Nanobody substitutions against a DUF4143 domain-containing protein

The target is a bacterial DUF4143 domain-containing protein: MNLSQRSVLRLREEGYLVENVEKYNAFTKRRNDLFGVIDLLAIGPKETVAVQVTSKGNMSSRIKKIEESENLPLMLGAGWRILVHGWFKEKNRWQVKEFEF

The starting nanobody, numbered sequentially along its chain, is: QVQLQESGGGLVQPGGSLRLSCSASGSISSFLFMGWYRQALGKQRELVANIFDSGKTLYIDSVKGRFTISRDNAKNMVYLQMNSLKPEDTAVYFCNALGKPSESALKTPRYWGQGTQVTVSS

Predicted starting complex, target first:
């Protein structure tokens, strides 16, 4: 199970309708984040949550990427919560660190 | 504790101009960005304009070419120059700021002013 699937399961257990919004580009053979920064979009009864999924070790670099995004003010302005999930294994259990903009 | 205070609202005729000011109780260089939101009666609050710590700006389409956001770091002020005002610009205008991320924090703080009324009517 990759890290994005772990975040999907976590968010669905919390009651969200979740989609992976990372798109594959057949010309570059690369996956692209929505608006350059978003892997998952999660819709709940009260809110929209956008999530960048990474490892704990990469969280600082992904937080910096999001803070430099020109799209961040519009996403926050639309009422979206913007989260970074940093996954790691501790004592043979998967754990997640969560940061919110 | 950061406090934001707006001023400069008022009543103006269509086609007129107003300049909104936002003073911060701390250094505005400590924010990732600052901006202006507005909320018309019966509507949701919407972003109007934003200025990043880098000086880069963002505007919603309906105000492009008419509104200019700027800042003065020495005075800890952010401004919104509003020209060619239309009745549709009538709203309470709020100053907003987002703090810079910190490795020790789980969330960046957001700050709001109390709002200033702008009314555009003949």
């Amino acid at each position: 199970m990759n890290l994005s699937q772990r975040s999907v399961l976590r968010l669905r257990e919390e009651g969200y309708l979740v989609e992976n919004v990372e798109k594959y580009n057949a010309f570059t053979k690369r996956r692209n984040d929505l608006f350059g920064v978003i892997d998952l979009l999660a819709i709940g009864p009260k809110e929209t949550v956008a999530v960048q999924v990474t490892s704990k070790g990469n969280m600082s670099s992904r937080i910096k990427k999001i803070e430099e995004s020109e799209n961040l003010p519009l996403m926050l302005g639309a009422g979206w919560r913007i989260l970074v999930h940093g996954w790691f294994k501790e004592k043979n259990r998967w754990q997640v660190k969560e940061f919110e903009f | 504790q950061v406090q934001l205070q707006e001023s400069g609202g008022g009543l103006v005729q269509p086609g007129g101009s107003l300049r909104l000011s936002c003073s911060a109780s701390g250094s505005i260089s400590s924010f990732l960005f600052m901006g202006w939101y507005r909320q018309a009666l019966g509507k949701q609050r919407e972003l109007v304009a934003n200025i990043f710590d880098s000086g880069k700006t963002l505007y919603i389409d309906s105000v492009k070419g008419r509104f200019t956001i700027s800042r003065d770091n020495a005075k800890n002020m952010v401004y919104l120059q509003m020209n060619s005002l239309k009745p549709e610009d009538t709203a309470v205008y709020f100053c907003n700021a987002l703090g810079k991320p910190s490795e020790s924090a789980l969330k960046t703080p957001r700050y709001w002013g109390q709002g200033t009324q702008v009314t555009v009517s003949s």

Every verdict on binding here comes from predicted structures, so contacts and outcomes alike are computed, not measured.

1. How does L58V+R110Q alter recognition, given that the binder's Leu58 rests on target Leu74 and its Arg110 hydrogen-bonds to the backbone of target Phe101? Predicted recognition worsens. Val58 meets target Glu70 instead, Gln110 only grazes target Leu76, and the binder's Tyr37 gains a hydrogen bond to the backbone of target Pro73. Either lost contact could be responsible. Losing mutants are discarded, so the starting design remains the running best.

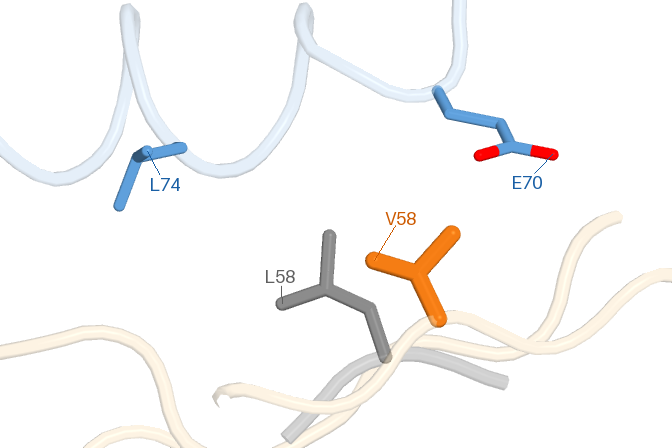
L58V is shown by target Glu70 and Leu74, with the old side chain gray, the new one orange and target residues blue. Throughout, dashed lines are the polar contacts of just the one model drawn; some don't hold up in repeat predictions, and the text doesn't count them.

2. Does F33W, replacing a CDR1 ring that lies against target Leu72 and Pro73, leave binding unchanged? No, predicted binding drops sharply. No reliable bound arrangement emerges, perhaps because tryptophan is too bulky for this spot on the target helix.

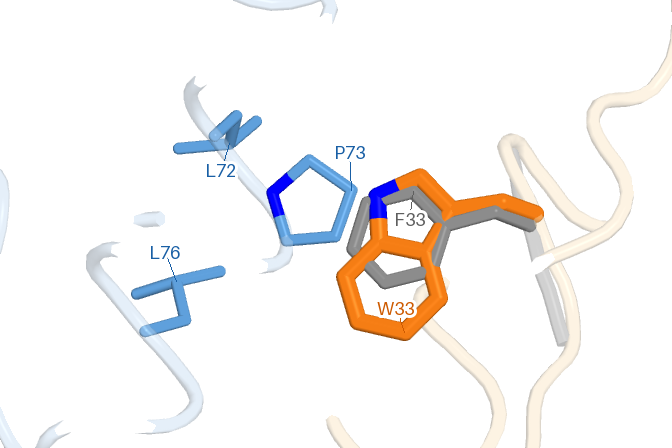
F33W is shown with target Leu72, Pro73 and Leu76.

3. True or false: L98F, where CDR3's Leu98 just brushes target Leu72 and Leu76, weakens the binder? True, it is predicted to be far weaker. Phe98 reaches target Leu76 and Phe101, but the binder's Leu47 loses target Pro73. The larger ring may gain local contact at the expense of overall fit.

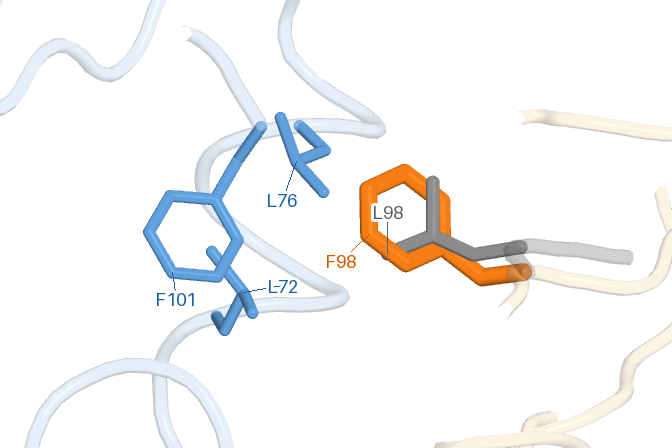
L98F is shown with target Leu72, Leu76 and Phe101.

4. The binder's Phe33 touches target Leu72 and Pro73, while its Thr108 touches target Phe99 and Phe101 and pairs backbones with target Glu100. What does F33L+T108S do to recognition? Modelled recognition is much worse, with no dependable complex. Both substitutions remove nonpolar surface, a plausible cause, though their effects cannot be separated.

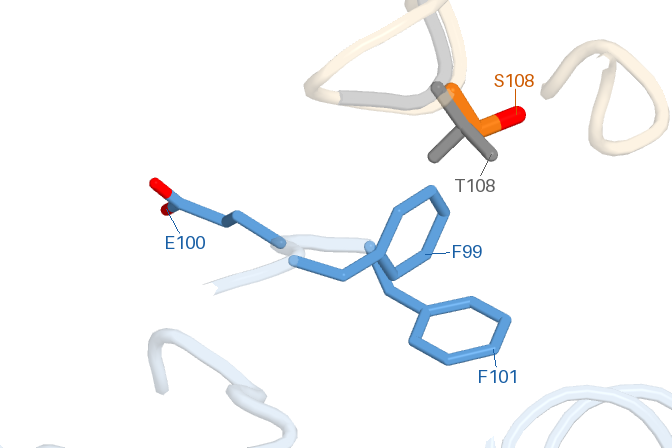
T108S is overlaid on the earlier design's pose by target Phe99, Glu100 and Phe101.

5. Is binding the same after P101H, which replaces a CDR3 proline nestled against target Ile63, Glu67, Phe99 and Phe101? No, computed binding goes down. His101 hydrogen-bonds to target Glu67 and keeps Phe99, but the polar bond apparently does not repay the lost hydrophobic packing.

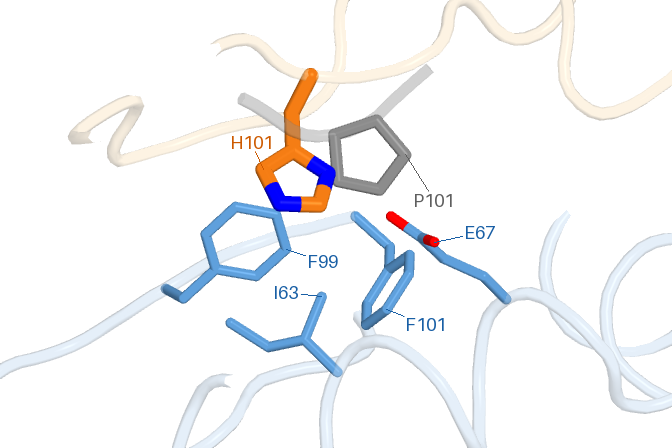
P101H is shown with target Ile63, Glu67, Phe99 and Phe101.

6. The binder's Phe33 sits on target Leu72 and Pro73, and its Leu106 pairs backbones with target Glu100. Is it true that F33Y+L106R makes a weaker binder? Yes, it is predicted to be weaker. Arg106 preserves the backbone bond, whereas Tyr33 retains only target Pro73. The hydroxyl may suit this nonpolar patch poorly, although the arginine could also contribute.

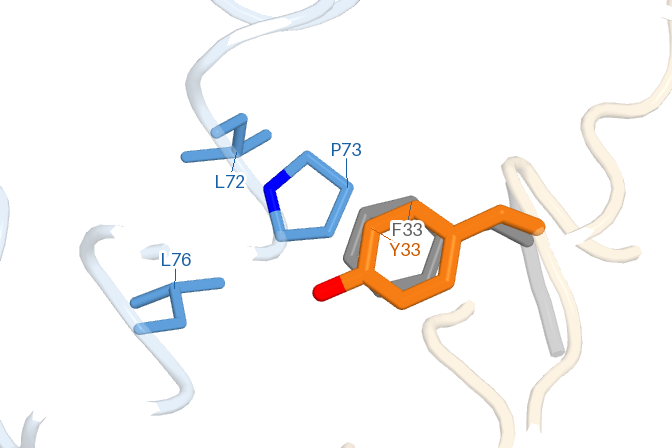
F33Y is shown with target Leu72, Pro73 and Leu76.

7. The binder's Thr108 contacts the target from Phe99 to Phe101, and its Arg110 bonds to the backbone of that last residue. How does T108Y+R110I change recognition? Predicted recognition improves, and this mutant becomes the running best. Tyr108 keeps the threonine's contacts and adds packing and a hydrogen bond with target Glu67, while Ile110 settles on target Leu76. The binder's Phe33, Tyr37 and Leu58 gain target Leu76, the Pro73 backbone and Glu70, respectively; its Leu47, Phe52 and Pro101 lose target Pro73, Glu70 and Ile63. Tyrosine's reach from strand to helix and isoleucine's hydrophobic contact probably help, but neither can be credited alone.

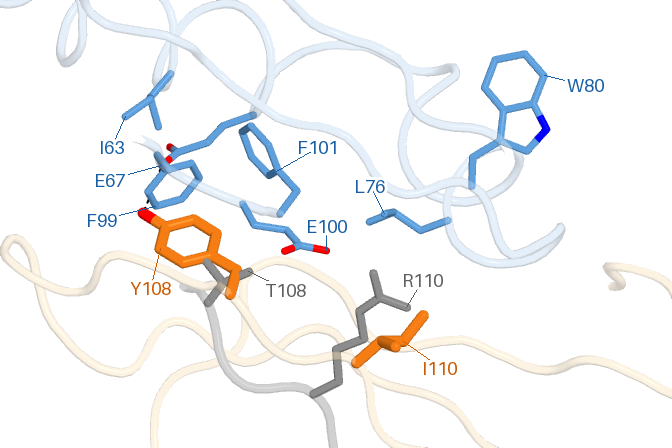
T108Y+R110I is shown with target residues including Glu67, Leu76, Phe99, Glu100 and Phe101.

8. The binder's Leu98 now presses on target Leu76 and Phe101, and its Lys107 forms a salt bridge with target Glu100. Does L98E+K107N leave binding as it is? No, predicted binding falls steeply, and no convincing complex forms. Putting a charge among nonpolar groups and removing an ion pair could each be costly.

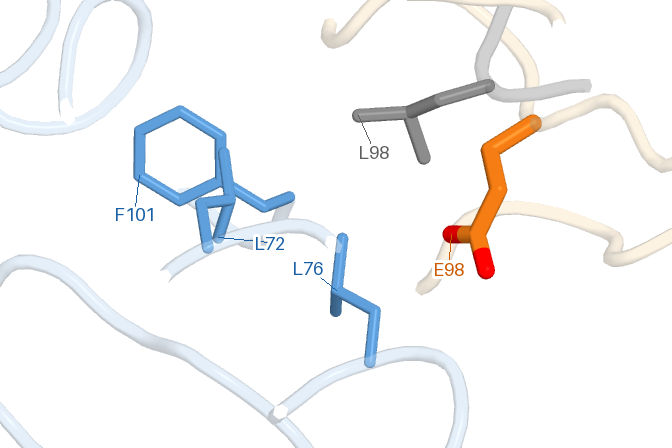
L98E is shown with target Leu72, Leu76 and Phe101.

9. True or false: L58N, at a framework leucine now touching target Glu70, weakens binding? True, expected binding is much weaker, and the binder's placement becomes uncertain. Leucine may lean on the glutamate's carbon stem, a role that polar asparagine would fill poorly.

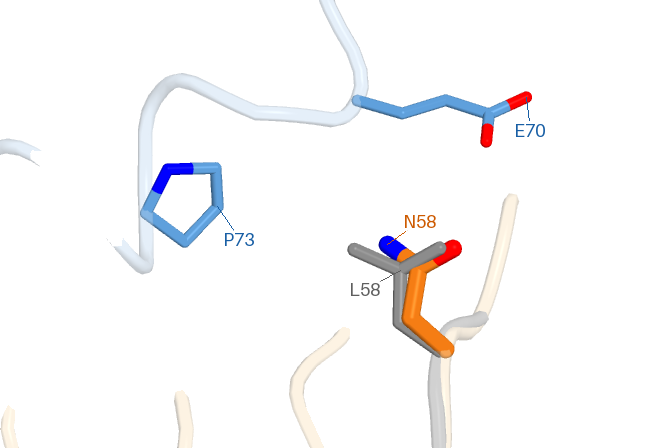
L58N is overlaid on the earlier design's pose by target Glu70 and Pro73.

10. How does L98F affect recognition now that the binder's Leu98 lies against target Leu76 and Phe101? Computed recognition again worsens greatly, this time without a credible docking. Failure in both backgrounds suggests that the space accommodates leucine better than a rigid ring.

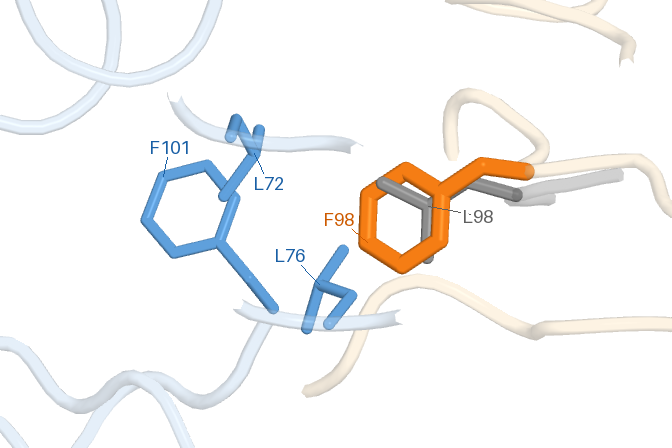
L98F is shown beside target Leu72, Leu76 and Phe101.

11. Does binding hold steady with F33M, where the binder's ring spans target Leu72, Pro73 and Leu76? No, modelled binding declines severely, leaving no trustworthy contacts to inspect. Methionine is also hydrophobic, so the ring's flat shape and rigidity probably matter.

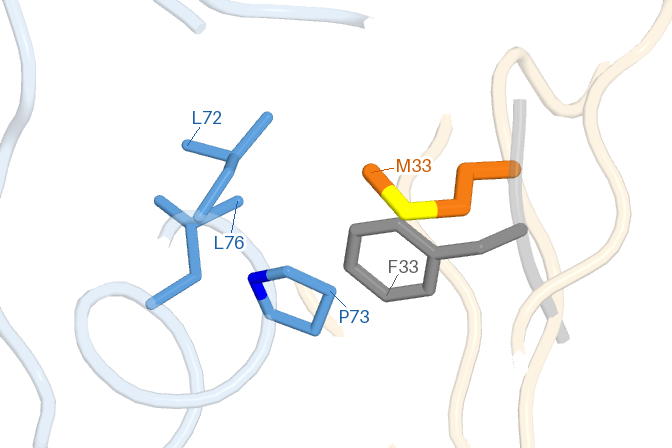
F33M is shown with target Leu72, Pro73 and Leu76.

12. Is it true that L32F, at a CDR1 leucine resting on target Glu67, weakens the binder? Yes, it is predicted to be far weaker and has no well-defined position on the target. Crowding is possible, but no contacts are available to confirm it.

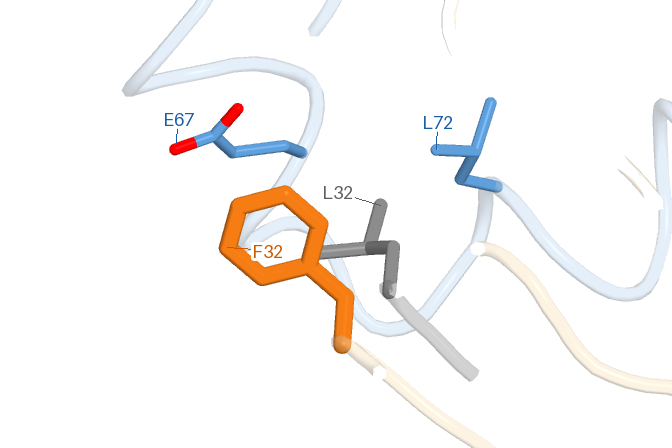
L32F is shown with target Glu67 and Leu72.

13. The binder's Phe33 covers target Leu72, Pro73 and Leu76, while its Ala105 scarcely reaches target Phe99. How does recognition respond to F33Y+A105H? Predicted recognition deteriorates sharply, and the complex is uncertain. Tyrosine at position 33 again accompanies a loss, casting suspicion on its hydroxyl, but again it is not the only change.

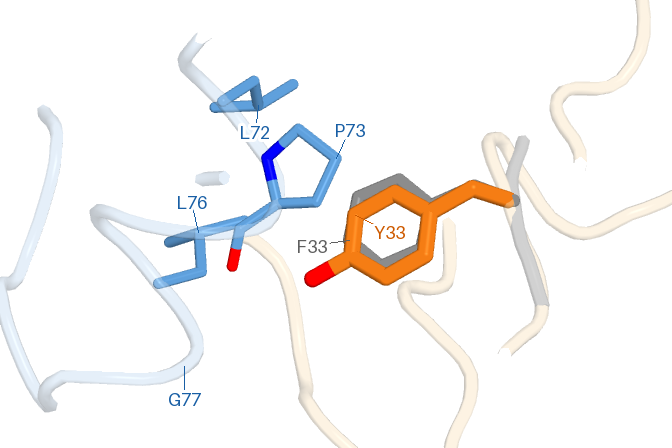
F33Y is overlaid on the earlier design's pose by target Leu72, Pro73, Leu76 and Gly77.

14. Does K107M, at a CDR3 lysine that both lies along target Glu100 and pairs with its charge, leave binding unchanged? No, predicted binding decreases. Met107 still touches the glutamate but cannot form the salt bridge, suggesting that the positive charge itself is useful.

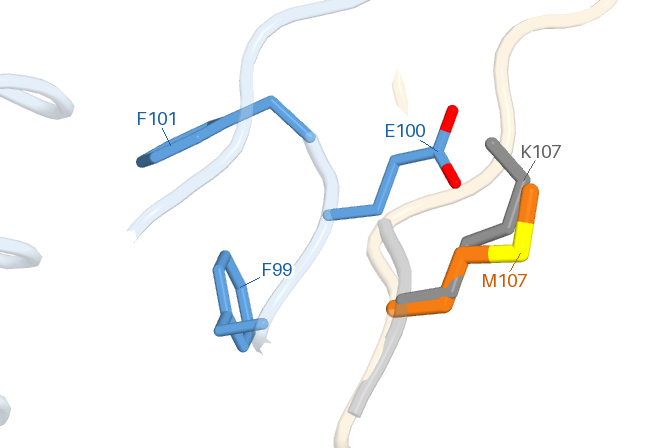
K107M is shown with target Phe99, Glu100 and Phe101.

15. The binder's Phe33 meets target Leu72, Pro73 and Leu76, and its Lys100 makes a salt bridge with target Glu67. True or false: F33V+K100N gives a weaker binder? True, far weaker in the prediction, with no settled binding mode. Valine probably cannot cover the helix patch and asparagine lacks the charge, so either could explain the drop.

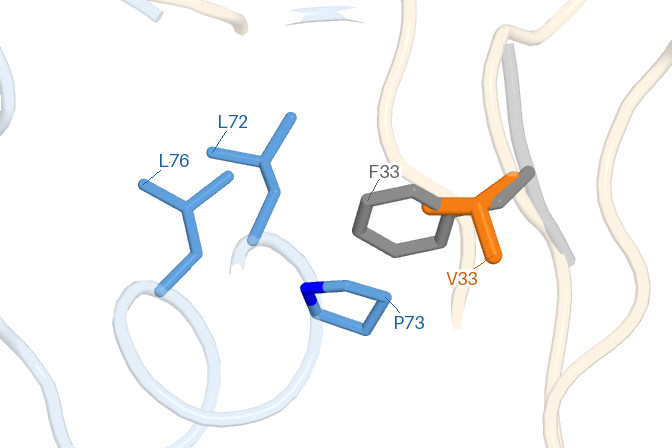
F33V is overlaid on the earlier design's pose by target Leu72, Pro73 and Leu76.

16. What happens to recognition when I110V shortens the binder side chain touching target Leu76? Modelled recognition becomes much worse, and the binder cannot be placed reliably. Valine is only a carbon smaller, which suggests that reach matters here.

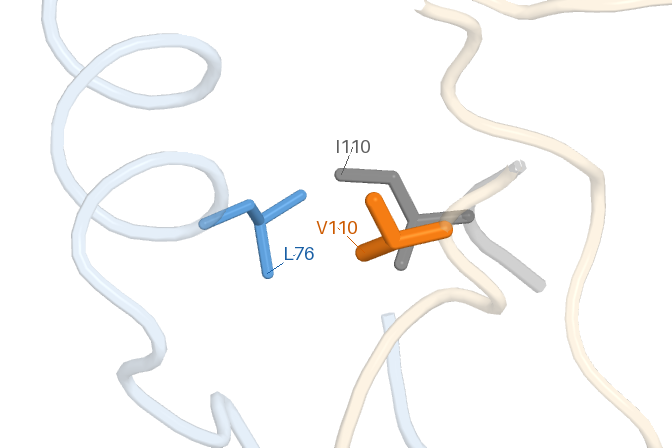
I110V is overlaid on the earlier design's pose by target Leu76.

17. The binder's Tyr108 hydrogen-bonds to target Glu67, lies against target Phe99 and Phe101, and pairs backbones with target Glu100. Is binding unaffected by Y108N? No, expected binding plunges, without a dependable structure. Asparagine can form hydrogen bonds but probably lacks the length and aromatic surface to span these partners.

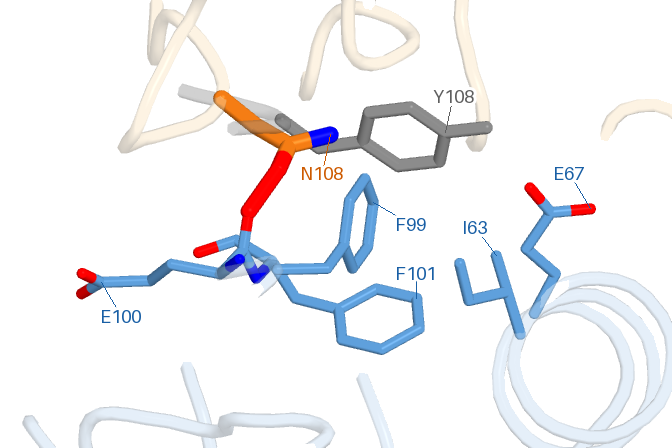
Y108N is shown with target Ile63, Glu67, Phe99, Glu100 and Phe101.

18. True or false: I110L, at the binder isoleucine resting on target Leu76, weakens binding? False, predicted binding strengthens, and this mutant becomes the running best. Leu110 touches the same target leucine, so the contacts do not explain the gain. Branching farther from the backbone may allow a better fit.

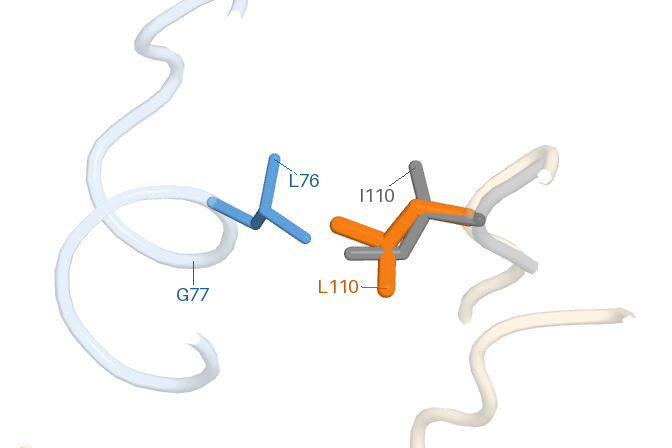
I110L is shown with target Leu76 and Gly77.

The best design overall carries T108Y+R110L relative to the start, has a confidently modelled interface, and is predicted to bind far better than the starting nanobody. Its sequence is: QVQLQESGGGLVQPGGSLRLSCSASGSISSFLFMGWYRQALGKQRELVANIFDSGKTLYIDSVKGRFTISRDNAKNMVYLQMNSLKPEDTAVYFCNALGKPSESALKYPLYWGQGTQVTVSS

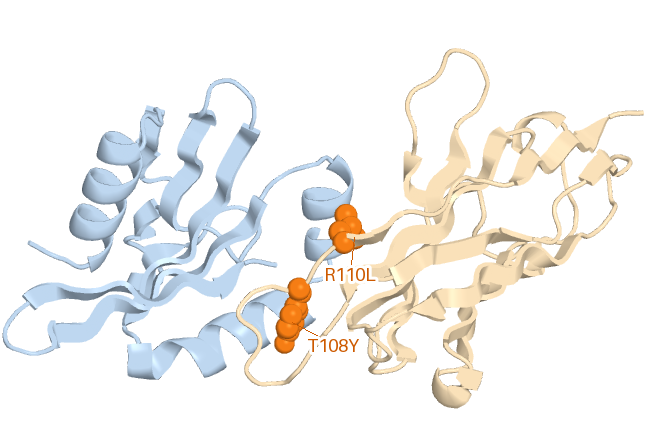
The final complex shows the target in pale blue and the binder in pale orange, with the T108Y+R110L side chains as orange spheres.

What does this target want from a binder? The predictions favor closely fitted hydrophobic side chains over the target helix bearing Leu72, Pro73 and Leu76: phenylalanine at binder position 33 and leucines at 98 and 110. Around them, the binder's Tyr37, Asn50 and Phe52 meet target Pro73, its Lys56 and Leu58 meet target Glu70, and its Leu32 meets target Glu67.

Along the target's terminal strand, they favor backbone pairing from binder positions 106 and 108, a positive charge at 107 facing target Glu100, and a tyrosine at 108 that links target Phe99 and Phe101 to Glu67.

They disfavor replacing the binder's Phe33, enlarging Leu32 or Leu98 to phenylalanine, putting asparagine at 58 or 108 or histidine at 101, neutralizing Lys107, and shortening position 110 to valine. Hydrophobic character alone appears insufficient here, since even similar side chains fare very differently in the predictions.